Researcher: The target is an HTH arsR-type domain-containing protein from Alphaproteobacteria.

Target sequence: MTNHDVHLNRLFHALSDPTRRAIIMRLSERECAVGEFFKPMPMALPTLLKHIRVLEESGLVTSQKVGRERVCQLKPEAMHETNKWLADQRAIWEGRMDRMEALALELHAEKAQHDTSKPRK

Starting minibinder: MSEEEAEAFMRVIEDLYEKGKISMDDAYFFARYLEAYRTGTFPSPEVAREFYRRLARVVEILRS

Computed backbone of the complex, before any changes:
Amino acid sequence: MTNHDVHLNRLFHALSDPTRRAIIMRLSERECAVGEFFKPMPMALPTLLKHIRVLEESGLVTSQKVGRERVCQLKPEAMHETNKWLADQRAIWEGRMDRMEALALELHAEKAQHDTSKPRK
Amino acid sequence: MSEEEAEAFMRVIEDLYEKGKISMDDAYFFARYLEAYRTGTFPSPEVAREFYRRLARVVEILRS
């Protein structure tokens, strides 16, 4: 497994949880203190801090101390990596579909040409 | 420290945070330190000294 594969695995693992996706969505609006997530979320503080750790280790989120708070923000470069990988995969699939369509059209054209050139009986 | 002991410790930390006795940065530090301990990552001497400094404050709070 390459270093690139390990990094992508961490990114997709971080994104695979609905709580972590909710945190990301909130941070896409503005940076937030960890306490702002804790208060409305029905979870224990250690569980929330574990989610923050996973997000930080994936590179999607950074945080720093601000006074008595721990403030988090998105690291937008990391999101671009997952988006690029997904876009590359979609392009491959779309290319396969385009080639299959082109082949089908060619086969229909060859069948029509063959049928018109076929003598009676 | 066993995983069970680490979990019990963090429940105390959560209680102290909710009571305003410690900061979120304290709770964050403890959570990261215990996770490193669980995974066998040895902290630098600086990080270890900081852990015990923060822990001493927690012990003081609990004894008051």

Modeller: All structures and effects here are computed, by comparing predicted interfaces, and none is measured.

Researcher: What happens with E to K at position 18 and V to T at position 47 of the binder?

Modeller: Predicted affinity increases, making this variant the reference. The starting design has no reliable placement on the target, but now K18, in the first helix, lies against target F38. Lysine's long hydrocarbon stem may suit that ring. T47, in the third helix, makes no lasting contact, though the two effects cannot be separated.

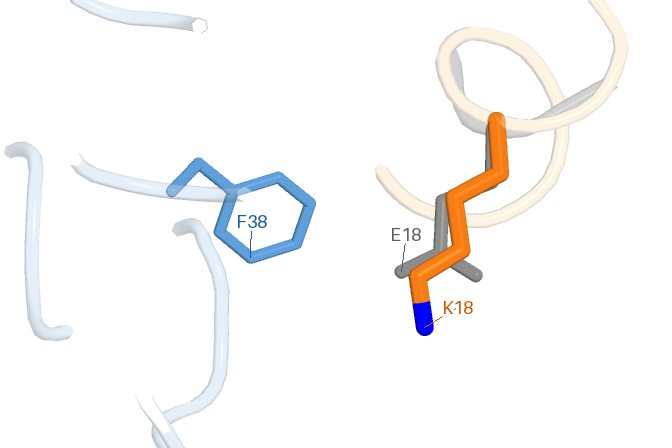
E to K at position 18 beside target F38, with the old side chain gray, the new one orange and target residues blue. Dashes in these pictures mark polar contacts in a single prediction; a bond that most other predictions lack is treated as absent in the text.

Researcher: And A to W at position 31 with E to R at position 35?

Modeller: The modelled interaction gets weaker, so neither is kept. In the reference, these second-helix residues touch target L49 and R53 respectively, whereas the variant has no dependable pose. Tryptophan may crowd L49, and arginine may repel R53.

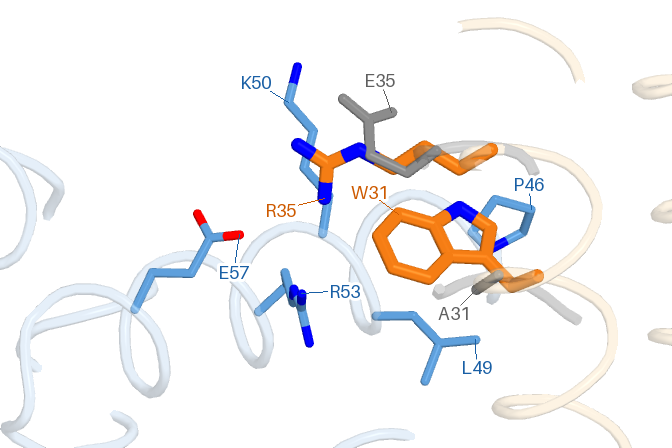
A to W at position 31 and E to R at position 35, with target P46, L49, K50, R53 and E57.

Researcher: How about E to M at position 14 and Y to M at position 17?

Modeller: Predicted affinity decreases sharply. Binder E14 and Y17 both cover target F38 and L45, and E14 also touches A44 and hydrogen-bonds to the L45 backbone. Methionines offer neither that polar group nor a ring, which may be why the placement becomes uncertain.

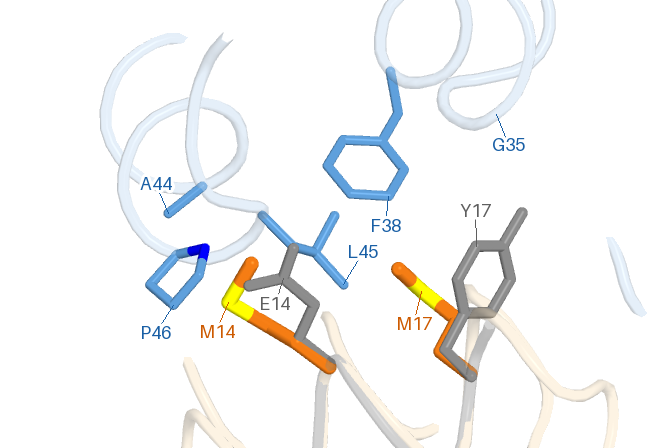
E to M at position 14 and Y to M at position 17, overlaid on the earlier pose near target F38, A44 and L45.

Researcher: What about E to P at position 3 and F to P at position 42?

Modeller: This variant is superior by the score and becomes the reference. Neither site, in the first helix and a loop respectively, holds a target contact before or after, and binder E14 loses touch with target F38. Proline restricts the backbone, but the contacts don't explain the gain.

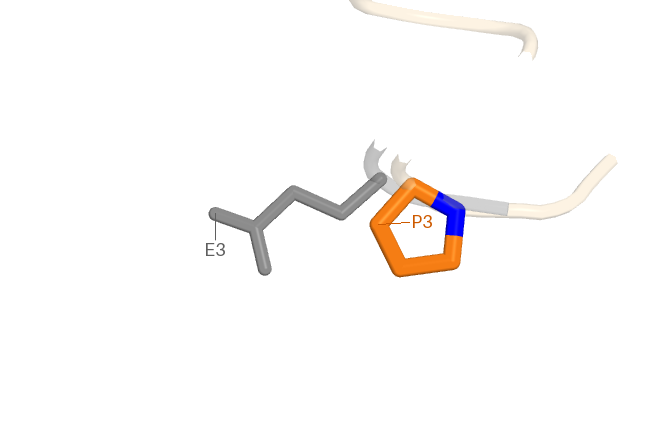
E to P at position 3, with no target residue close enough to draw.

Researcher: Take A to S at position 31 and S to Q at position 64.

Modeller: They are expected to enhance affinity, and both carry forward. Serine is small enough to rest against target L49 as alanine did, while the terminal residue stays off the interface. Binder E14 regains target F38, and binder R32 loses its salt bridge to target E57. The cause of the gain is unclear.

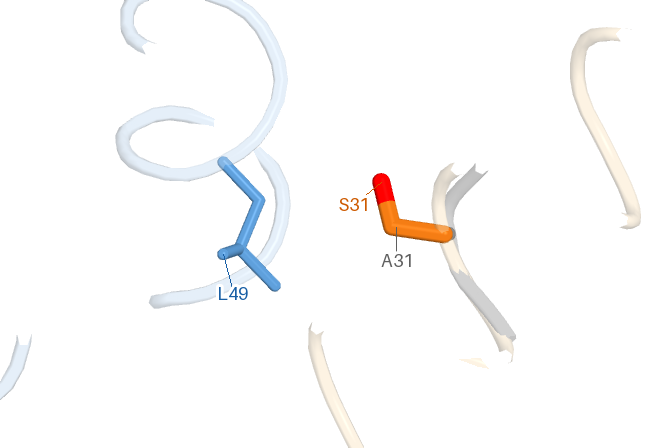
A to S at position 31, with target L49.

Researcher: Suppose we combine R to Y at position 11, M to K at position 24, S to A at position 31 and R to E at position 32.

Modeller: The modelled interaction gets much weaker, and no convincing pose remains. Binder M24 normally nestles among target V34, L45 and E69, a partly hydrophobic site where lysine's charge could be costly. Reversing binder R32 also forfeits its salt bridge to target E56. R11 has no stable contact to lose, and alanine at 31 was tolerated earlier, so I suspect 24 and 32.

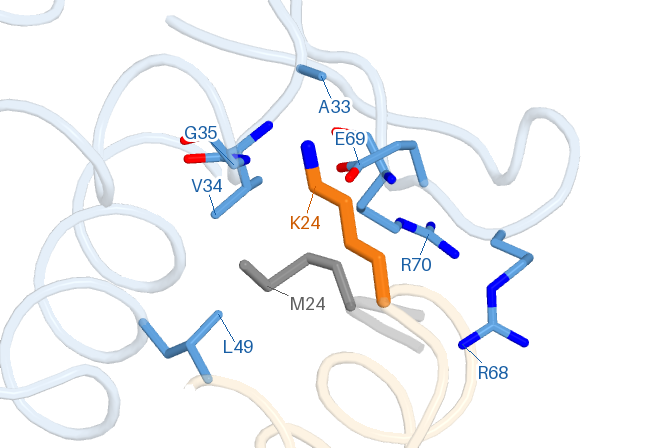
M to K at position 24, overlaid on the earlier pose near target V34, L49, R68 and E69.

Researcher: What does L to K at position 55 do?

Modeller: Predicted affinity increases, and the reference gains K55. Neither side chain engages the target from this third-helix site, so the effect is presumably indirect. Binder Y28 shifts its packing from target E56 to I52 and R53, and binder R32 loses its bridge to E56.

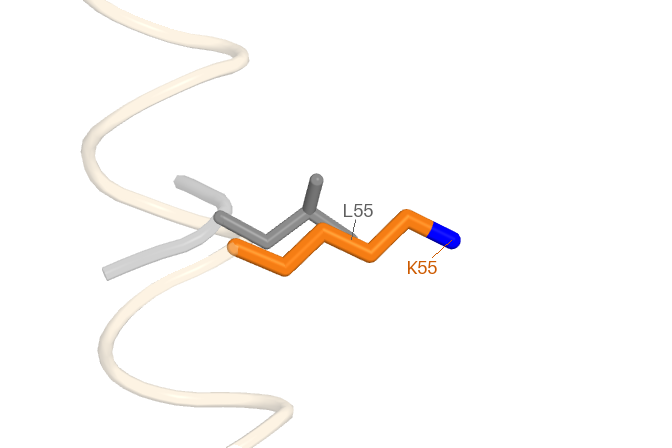
L to K at position 55, with no target residue within drawing range.

Researcher: And K to R at position 21 with E to R at position 35?

Modeller: The pair is inferior by the score. Binder E35 forms a salt bridge with target R53, and arginine puts a positive charge beside it instead, a likely cause. The loop residue at 21 also loses its faint contact with target R68, while binder Y28 and R32 return to target E56.

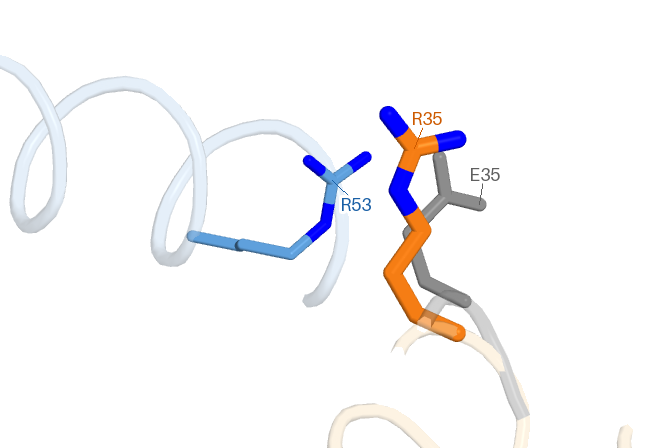
E to R at position 35, with target R53.

Researcher: What about E to I at position 14 alone?

Modeller: That is expected to reduce affinity greatly, and the pose becomes unreliable. Glutamate lies across target F38, A44, L45 and P46 while hydrogen-bonding to the L45 backbone. Isoleucine's side chain cannot make that bond, suggesting that this hydrophobic-looking patch needs a polar anchor.

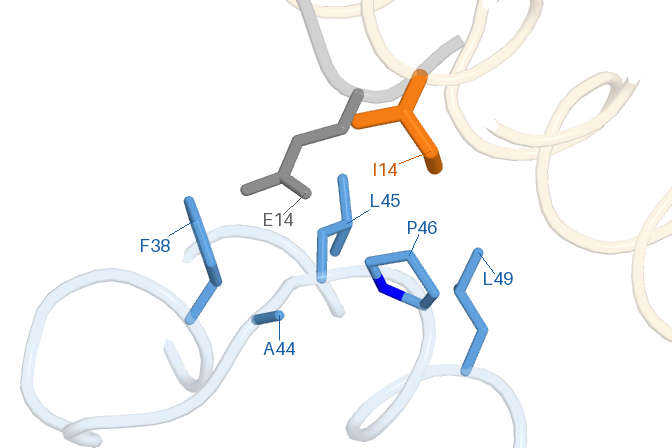
E to I at position 14, with target F38, A44, L45, P46 and L49.

Researcher: How do E to D at position 35 and R to G at position 38 fare?

Modeller: Predicted affinity is essentially unchanged, so the reference stands. The shorter acid still bridges to target R53, although it sits near the like charge of target E57. Binder position 38 has no persistent contact either way.

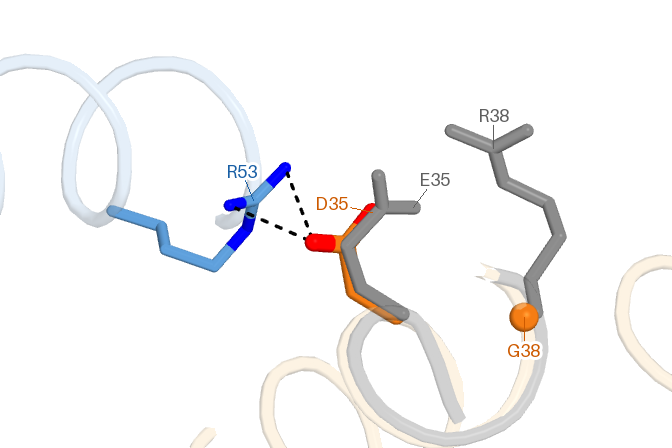
E to D at position 35 and R to G at position 38, with target R53.

Researcher: Consider Y to W at position 17 and M to R at position 24.

Modeller: This variant is far inferior by the score, with no trustworthy placement. Binder Y17 rests on target F38 and L45 and hydrogen-bonds to E69, and the bulkier tryptophan lacks its hydroxyl. Arginine brings charge toward target V34 and L45, where methionine fitted. Either could be responsible.

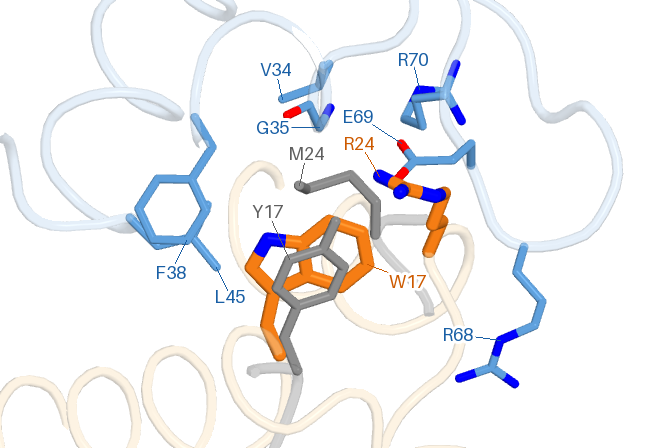
Y to W at position 17 and M to R at position 24, overlaid on the earlier pose near target V34, F38, L45 and E69.

Researcher: And M to D at position 24 with A to F at position 27?

Modeller: Predicted affinity decreases steeply, and the binder finds no settled position. Aspartate is short and charged, probably a poor replacement for methionine against target V34 and L45. Binder A27 only grazes target L45 and L49, but that gap may be too small for phenylalanine.

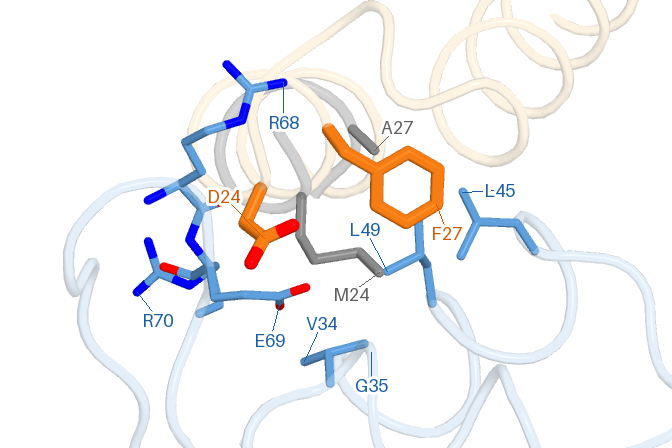
M to D at position 24 and A to F at position 27, overlaid on the earlier pose near target V34, L45 and L49.

Researcher: What follows from Y to E at position 28 and E to Y at position 35?

Modeller: The modelled interaction gets far weaker, leaving the pose in doubt. Binder Y28 spreads over target L49, I52, R53 and R70 and hydrogen-bonds to E56. Glutamate gives up that broad ring and may repel E56, while tyrosine at 35 cannot keep the salt bridge to R53.

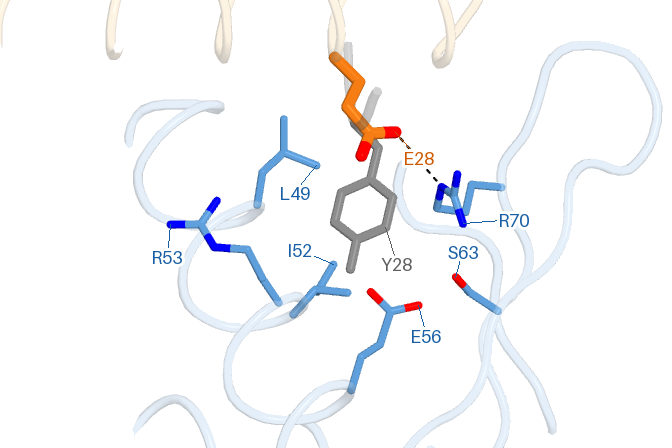
Y to E at position 28, with target L49, I52, R53, E56, S63 and R70.

Researcher: How about I to V at position 22 and T to E at position 39?

Modeller: These substitutions are expected to enhance affinity and enter the reference. Where threonine had no regular partner, E39 in the second helix forms a salt bridge with target R53. That plausibly outweighs the change in the loop, where V22 only brushes target R68 and the backbone hydrogen bond is gone. Binder Y28 and R32 also shift back to target E56.

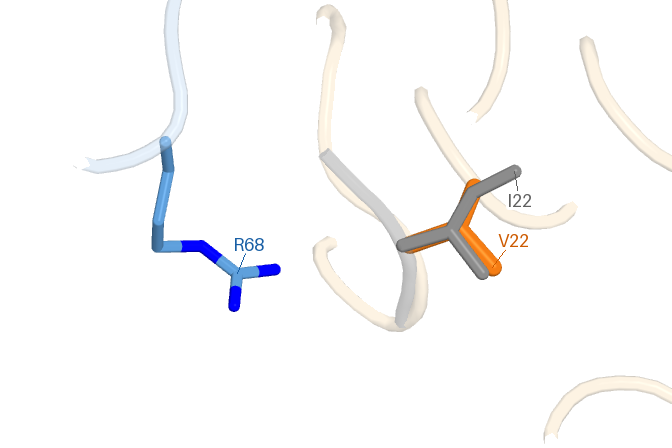
I to V at position 22, with target R68.

Researcher: And E to M at position 14 by itself?

Modeller: Predicted affinity decreases greatly. Methionine touches target L45 and P46, but loses F38, A44 and the bond to the L45 backbone. Binder Y17 also slips off target F38. As with isoleucine, hydrophobic contact apparently cannot replace glutamate's hydrogen bond.

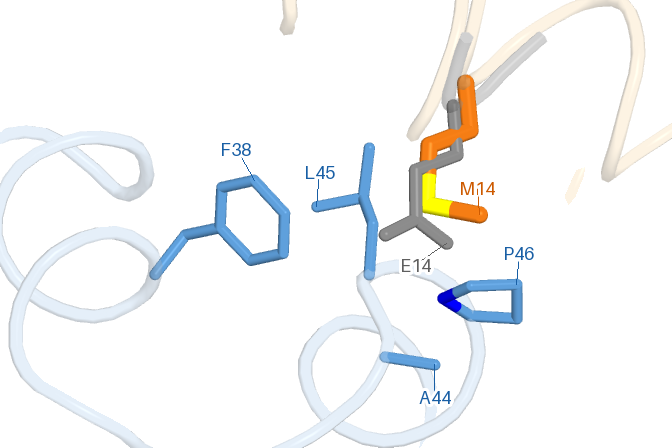
E to M at position 14, with target F38, A44, L45 and P46.

Researcher: Take S to D at position 23, Y to R at position 28, R to V at position 32 and E to K at position 35.

Modeller: The combination is much inferior by the score and has no reliable pose. It alters binder S23, which touches target R68, and removes both the Y28 ring and the R32 bridge to target E56. Lysine also replaces an acid paired with target K50 and R53, inviting repulsion. No single substitution can be blamed.

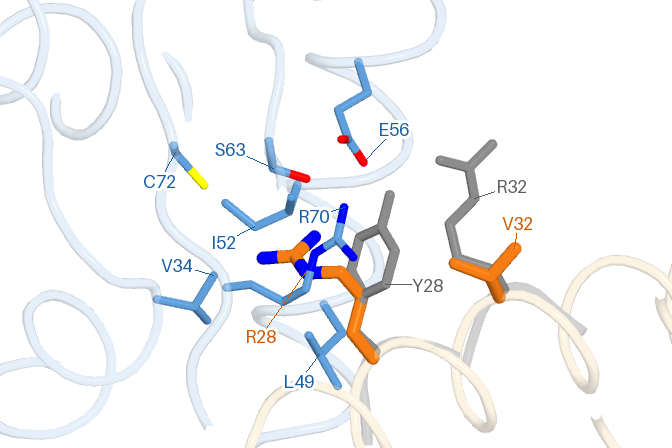
Y to R at position 28 and R to V at position 32, overlaid on the earlier pose near target L49, I52, E56 and R70.

Researcher: What about K to A at position 18, M to T at position 24, S to Q at position 31 and E to T at position 35?

Modeller: Together they are expected to reduce affinity severely, and the placement is again uncertain. Alanine and threonine probably fall short of target F38 and the V34 and L45 patch respectively. Glutamine may crowd target L49, and T35 gives up the bridges to target K50 and R53.

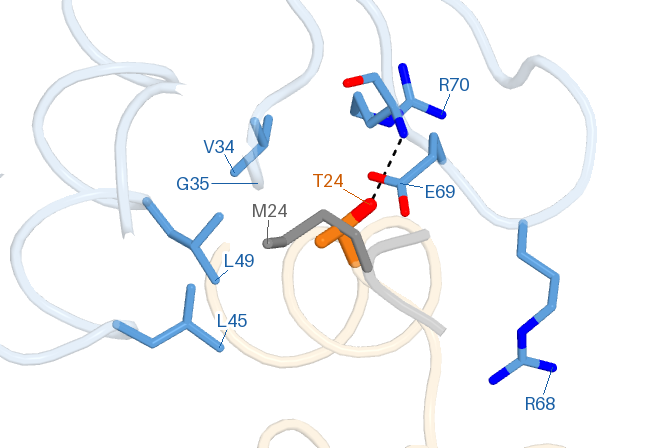
M to T at position 24, with target V34, L45, L49, R68 and E69.

Researcher: And V to I at position 22, E to L at position 35, Y to E at position 37 and R to A at position 38?

Modeller: The modelled interaction gets stronger, and all four are kept. I22 recovers its backbone hydrogen bond to target R68, and binder D25 gains one there. L35 trades salt bridges for packing against target K50 and R53, so an acid seems dispensable here, perhaps because binder E39 pairs with R53. A38 removes a positive charge near target K50, while position 37 stays off the interface. Their separate contributions are unknown.

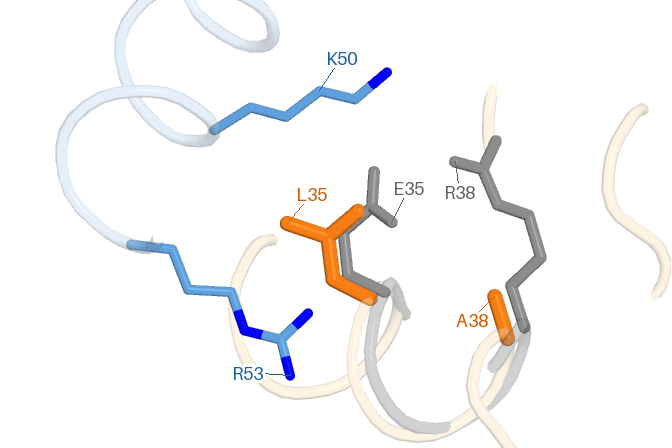
E to L at position 35 and R to A at position 38, with target K50 and R53.

Researcher: Which design comes out on top?

Modeller: That variant, which is far superior to the start by the score and has a confidently predicted interface.

Final sequence: MSPEEAEAFMRVIEDLYKKGKISMDDAYFFSRYLLAEAEGTPPSPETAREFYRRKARVVEILRQ

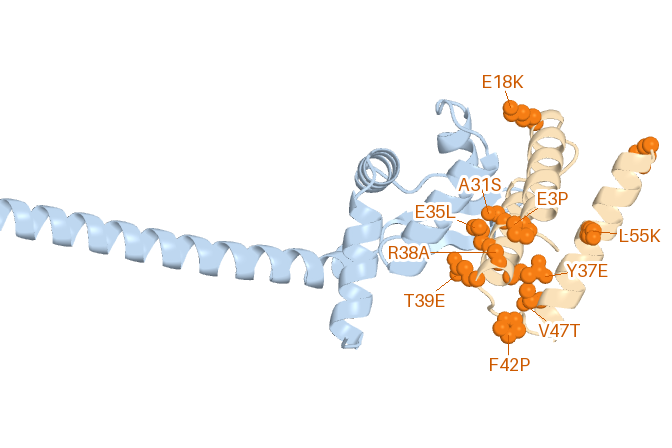
The final complex, with the target pale blue, the binder pale orange and side chains that differ from the start as orange spheres.

Researcher: What does this target want from a binder?

Modeller: The predictions most clearly favor glutamate at binder position 14, bonded to the target's L45 backbone. With less certainty, since these sites changed only alongside others, they favor Y17 and K18 against target F38, methionine at 24 against V34 and L45, and tyrosine at 28 between L49, E56 and R70. The binder backbone at 22, 24 and 25 hydrogen-bonds to target R68.

Charges are best matched, with binder D25 facing target R70, R32 facing E56 and E57, and E39 facing R53. Position 35 accepts an acid or, in the final setting, leucine. The predictions argue against hydrophobic replacements at 14, charged or short residues at 24, bulk at 27 and 31, and positive charge at 35 beside target K50 and R53.